# Fitting a minibinder to an HxlR-type protein

Our target was an HxlR-type helix-turn-helix domain protein from Mycobacteriaceae. Its site was mostly helical, with hydrophobic patches bordered by acidic side chains.

Here is the target: MFVAGRHVRSRPVRDVCALQAVLAIISNKWVPAVFEHLSGATELSYGDLYRRINGASRKMLSATLRNLVRDGLVQRSPRTGPPPQRVYYRLTNLGRSLVDSLDGLHAWADSHVHVIEAARQPRAD

And the starting minibinder, 66 residues long: SPRYKMSRLMFWKIVSALAEIVMIIIEYVQSGGRDMSEEEFRRKLRKAIKDLEDLLEQFEREAAAQ

Modelled complex:
């Protein structure tokens, strides 16, 4: 495909699909808790995650992890070493980058909301 | 006036709830109603909004506990 020319007959489907893919990933109600705990550790076993994430059934947690692994955000590593045979999960580089992006937005908002509110106030101040 | 600080986890949960609302709308609009009936759309949307409302109430409780 020639990208330097003006022959962009198809719109960049990757941009639309990427946004929808990101929204679909983060719309799962258990993803925030999974990201929270994996971002704070090198890796966690399934049992560790299950114990830390209150309110998720095993089915819900397993499905969430399976989808995150499918999407390349989490890496699943079974059978590390001798019994008990545990499965471990960790953020991939891609998963870490998404977490860092969300953290960046949170940090910016947390640091600047007072400036925005001050700019909005009438001159009664 | 000061604002209560929102935790990292609560922020992510609210973003997640908003993303669900957006995905429901995108799926309905892009399908033109063919893949999801208007009644199913309304039901999913009402539930997603209720979930967001529950999160905002939780945030207020957490802020009050600080």
């Amino acid at each position: 495909m020639f990208v330097a020319g003006r022959h962009v007959r198809s719109r960049p489907v990757r941009d639309v699909c990427a946004l929808q893919a990101v929204l679909a990933i983060i719309s799962n109600k258990w993803v925030p808790a999974v990201f929270e705990h994996l971002s704070g550790a090198t890796e966690l076993s399934y049992g560790d995650l299950y114990r830390r994430i209150n309110g998720a059934s095993r089915k819900m947690l397993s499905a969430t992890l399976r989808n995150l692994v499918r999407d390349g955000l989490v890496q699943r590593s079974p059978r590390t070493g001798p019994p008990p045979q545990r499965v471990y999960y960790r953020l991939t580089n891609l998963g870490r980058s998404l977490v860092d992006s969300l953290d960046g937005l949170h940090a910016w908002a947390d640091s600047h909301v007072h400036v925005i509110e001050a700019a909005r106030q009438p001159r009664a101040d | 006036s000061p604002r209560y600080k929102m935790s990292r986890l609560m922020f992510w949960k609210i973003v997640s709830a908003l993303a669900e609302i957006v995905m429901i709308i995108i799926e309905y609009v892009q399908s033109g109603g063919r893949d999801m009936s208007e009644e199913e759309f309304r039901r999913k949307l009402r539930k997603a909004i209720k979930d967001l409302e529950d999160l905002l109430e939780q945030f207020e409780r957490e802020a009050a506990a600080q």

The binder's first helix lay across the site, from target Q20 past P32 to H106, and its opening loop reached target E117. Nothing was tested at the bench; every structure and outcome was computed. Each mutant was made from the best design so far, which we will call the reference, and compared with it.

## 1. W12R/E20D

The binder with W12R/E20D was expected to bind about as avidly as the reference. Its W12 had filled a largely hydrophobic patch formed by target P32, F35, E36, V99 and L102. Arginine kept the proline contact and made salt bridges to target E36 and D103, perhaps trading burial for charge pairing. Either acid at binder position 20 only grazed target S27. Neither change was kept.

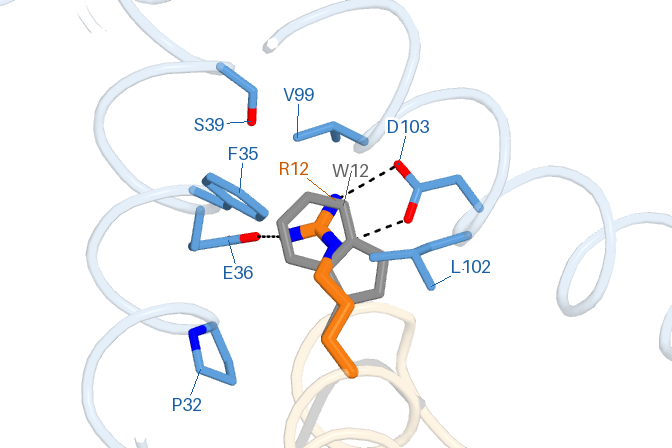
W12R near target P32, E36 and D103, with the old side chain gray, the new one orange and target residues blue. The close-ups each come from a single predicted structure, whose polar contacts are dashed; only those that persist from model to model count as bonds in the text.

## 2. R3K/L9R

R3K/L9R, compared with the reference, was predicted to roughly preserve affinity. The lysine lost binder R3's salt bridge to target E117. Position 9 exchanged packing against target P32 and E36 for a salt bridge to E36, and binder K13 slipped off that proline. Gains and losses may have cancelled, and the reference stood.

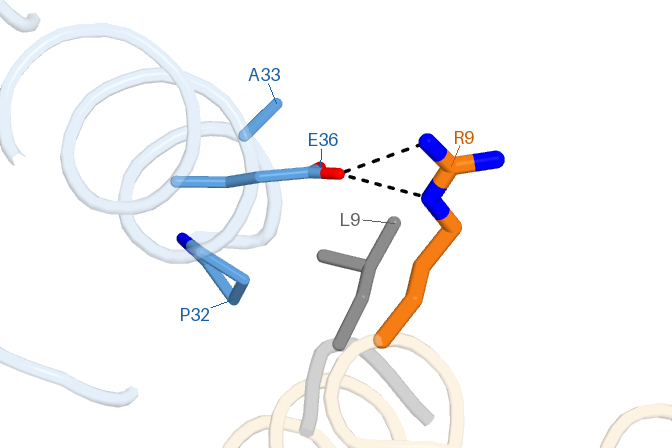
L9R beside target P32, A33 and E36.

## 3. I26S

With I26S installed, the design was modelled as an inferior binder. Its isoleucine had rested against target Q20, where serine made no lasting contact, probably for lack of reach. The distant salt bridge between binder R3 and target E117 also disappeared.

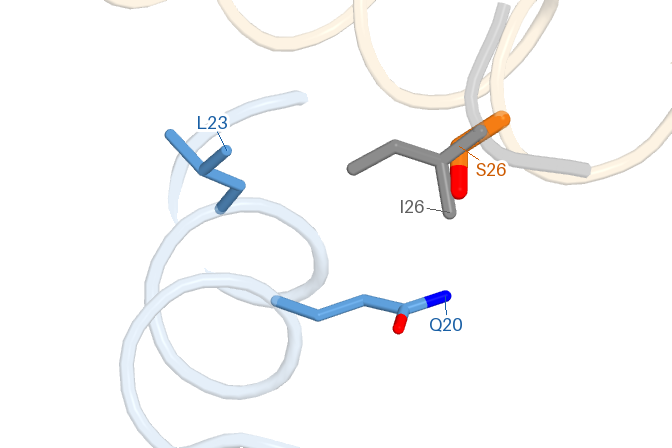
Binder I26S near target Q20 and L23.

## 4. M6Y/F11Q

The model said M6Y/F11Q greatly weakened the interface. In the binder's loop, position 6 lost its backbone hydrogen bond to target H106. In the helix, F11 had lain against target L105 and H106; glutamine still met the histidine, even hydrogen-bonding to it, but left the leucine. Binder Y4 gained contact with target V113, while R3 lost its salt bridge. This mutant alone could not apportion the blame.

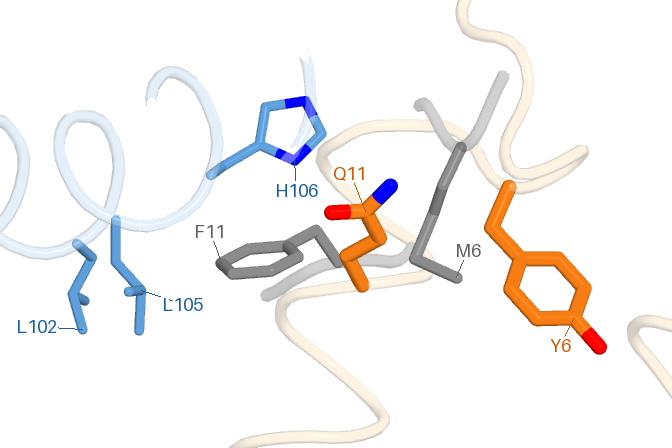
F11Q and M6Y with target L102, L105 and H106.

## 5. S16T/M23I

After S16T/M23I, the modelled interface was less stable. Binder S16 had hydrogen-bonded to the backbone of target I26 and N28; threonine kept only the bond to I26, though it packed against S27 and N28. Isoleucine at binder position 23 touched target Q20 as well as L23 and A24. Extra packing may not have repaid the lost hydrogen bond, but neither change was tested alone.

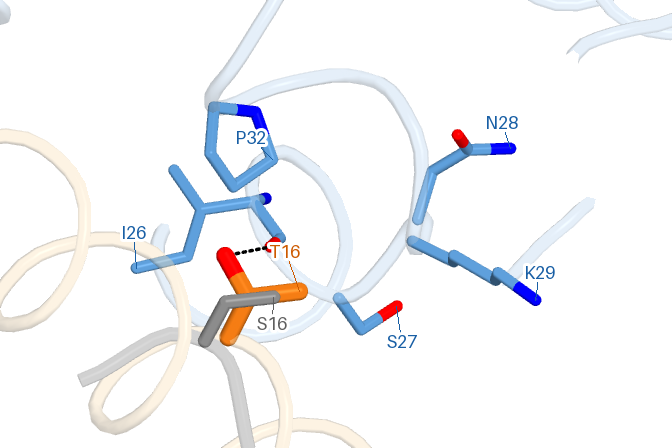
S16T among target I26, S27, N28 and P32.

## 6. R3Y/E20H

With R3Y/E20H, affinity was predicted to increase. Tyrosine gave up the salt bridge to target E117, instead lying against V113 and E117 and hydrogen-bonding to R120. Binder H20 settled onto target S27, which the glutamate had only brushed. Either ring could have helped by covering more surface, and both were carried into the new reference.

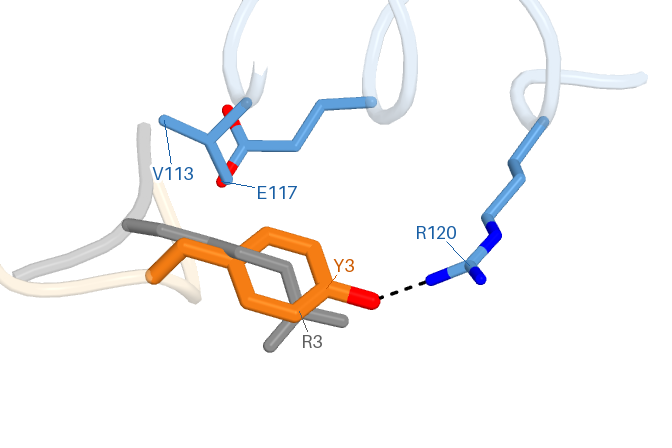
R3Y near target V113, E117 and R120, with the old binder laid onto the new pose.

## 7. P2F/F11Q

The binder with P2F/F11Q was expected to bind far less avidly than the new reference. Position 2 swapped packing against target E117 for a backbone hydrogen bond to it. Glutamine at 11 again held target H106 and lost L105. F11Q was now common to two large setbacks, which cast suspicion on it without isolating it.

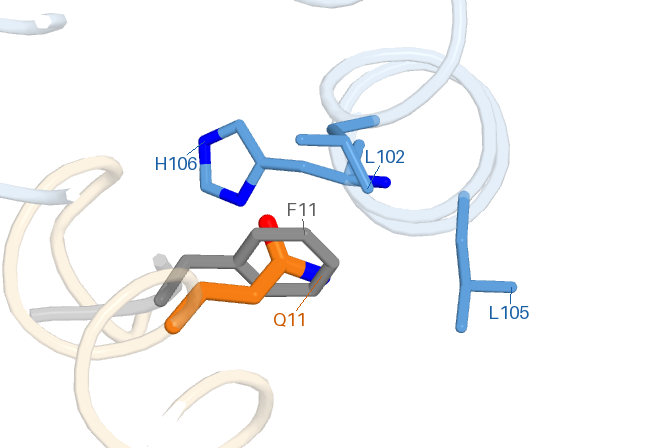
F11Q facing target L102, L105 and H106.

## 8. P2R

P2R was predicted to leave affinity close to that of the reference. The binder's proline had touched target E117, whereas arginine found no steady partner, so that contact seemed dispensable. The proline stayed.

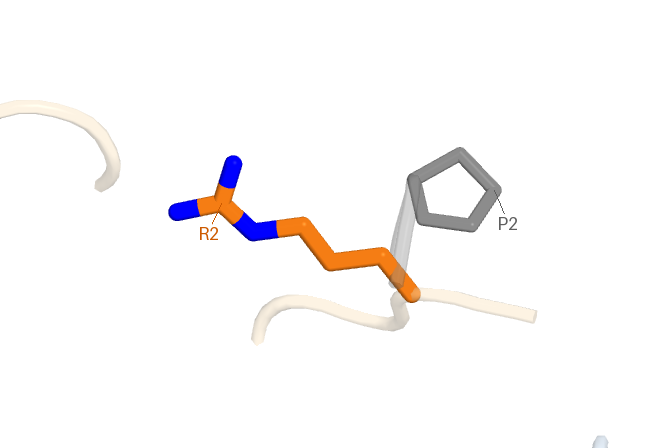
P2R, with the old binder laid onto the new pose and no target residue near enough to draw.

## 9. W12L

With W12L installed, the design became a superior binder in the prediction. Tryptophan had spread across target P32, F35, E36, V99, L102 and D103, while leucine touched only P32 and L102. The contacts alone did not explain the gain; perhaps a smaller hydrophobic side chain let the helix sit more comfortably. This mutant became the reference.

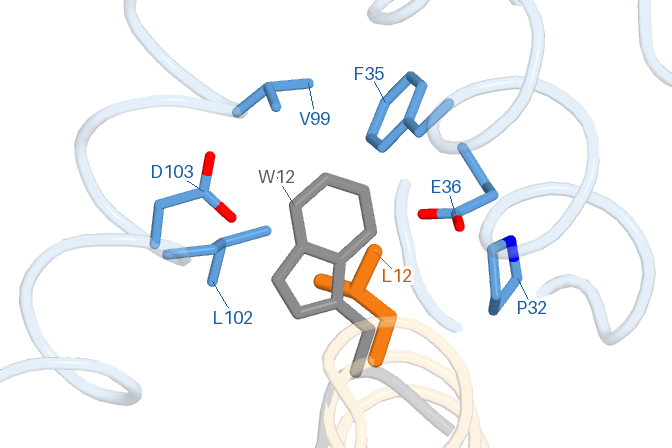
W12L amid target P32, F35, E36, V99, L102 and D103.

## 10. P2R

On the new reference, the model said P2R left the interface essentially intact. This time neither proline nor arginine held on to the target, as we might expect near a loose chain end. The change was not kept.

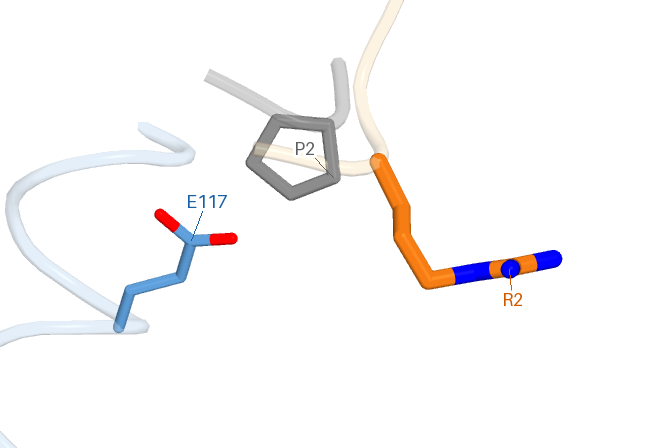
P2R with target E117.

## 11. F11L

The interface after F11L was predicted to be far less stable. Leucine retained contact with target H106 but lost L105, as glutamine had. Here the change stood alone, so we learned that being hydrophobic was not enough. The phenyl ring probably supplied the reach and flat face needed to span both residues.

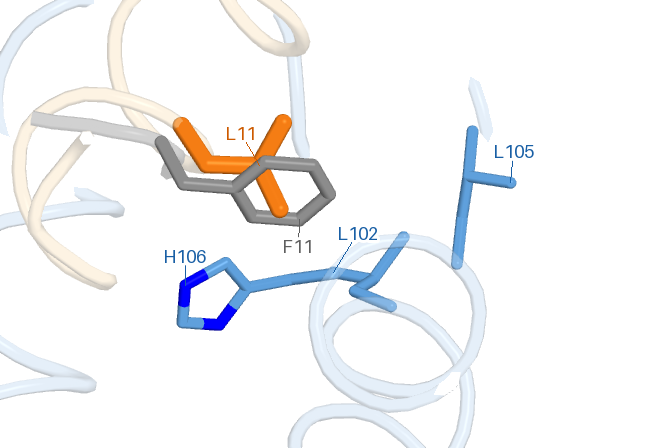
F11L beside target L102, L105 and H106.

## 12. E57A

With E57A, affinity was expected to stay about where it was. This position lay on the binder's second helix, and neither glutamate nor alanine engaged the target. The reference stood.

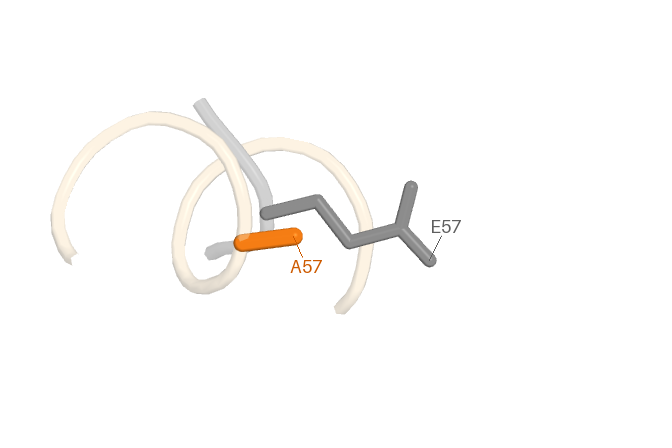
E57A, with no target residue close enough to show.

## 13. M6F

The binder with M6F was predicted to bind less avidly than the reference. Its backbone hydrogen bond to target H106 survived, so the contacts offered no explanation. Flexible methionine may suit this loop better than an aromatic ring, which would also fit the earlier mutant containing M6Y.

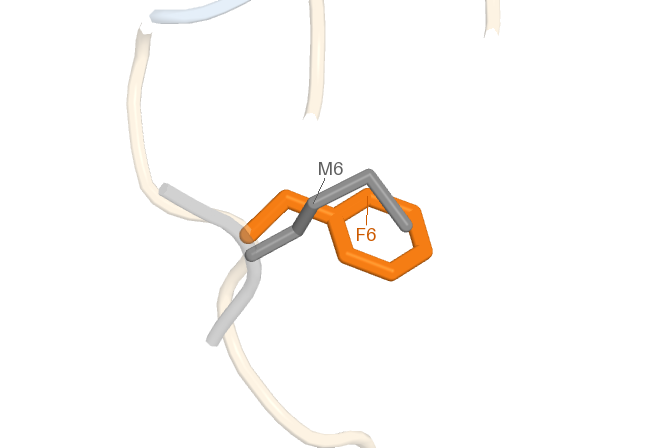
M6F, with no target residue within drawing range.

## 14. M23D

M23D, compared with the reference, was predicted to reduce affinity. The binder's methionine had nestled against target Q20, L23 and A24, while aspartate merely skimmed A24 and S27. A short, charged side chain was probably a poor match for this largely nonpolar patch.

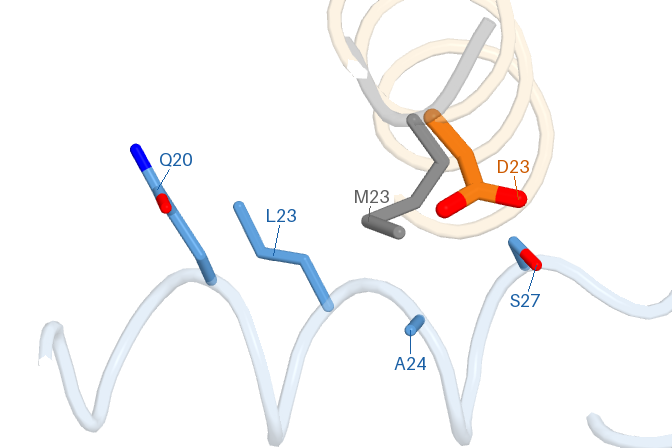
Binder M23D near target Q20, L23, A24 and S27.

## 15. E27K

With E27K installed, the design was modelled as a roughly equivalent binder. Although on the first helix, neither side chain made lasting contact with the target, which may explain why reversing the charge mattered little. Binder Y3 gained a hydrogen bond to target E117, but the change was not kept.

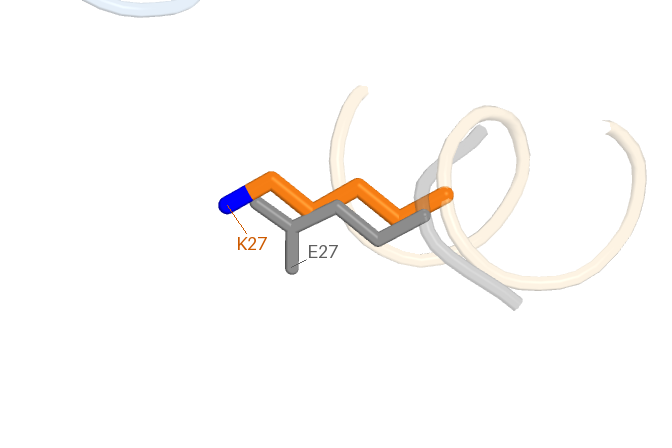
E27K, with no target residue near enough to appear.

## 16. I26N

The model said I26N weakened the interface severely. Where the binder's isoleucine had leaned on target Q20, asparagine scarcely reached it. Together with I26S, this suggested that the position needed nonpolar bulk despite its polar partner; glutamine, after all, has methylene groups to pack against.

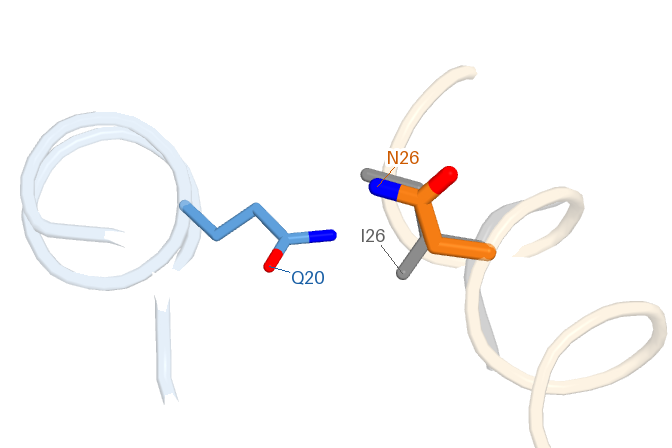
Binder I26N beside target Q20.

## What the target wanted

The best design was mutant 9, carrying R3Y/W12L/E20H. It was predicted to bind better than the start, and its interface was modelled with confidence.

Here is its sequence: SPYYKMSRLMFLKIVSALAHIVMIIIEYVQSGGRDMSEEEFRRKLRKAIKDLEDLLEQFEREAAAQ

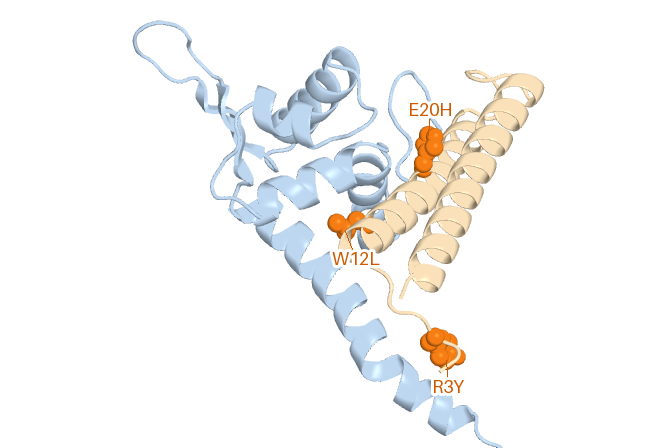
The final complex, with the target pale blue, the binder pale orange and side chains that differ from the start as orange spheres.

So what did the predictions favor? Along the binder's first helix, they favored hydrophobic side chains sized to each patch: aromatic F11 against target L105 and H106, compact L12 against P32 and L102, M23 against Q20, L23 and A24, and isoleucine at binder position 26 against Q20.

Polar contacts accompanied that packing. Binder S16 hydrogen-bonded to the target backbone, binder R8 paired with target E36 and D103, and binder Q30 bonded to target Q20, although R8 and Q30 were never varied. The binder's Y3 and H20 were favored as a pair.

The predictions argued against giving up the ring at binder position 11, putting small polar residues at 26, aspartate at 23 or phenylalanine at 6, and combining S16T with M23I. Mutants with added salt bridges brought no clear predicted gain, and the single changes at binder positions 2, 27 and 57 made little difference.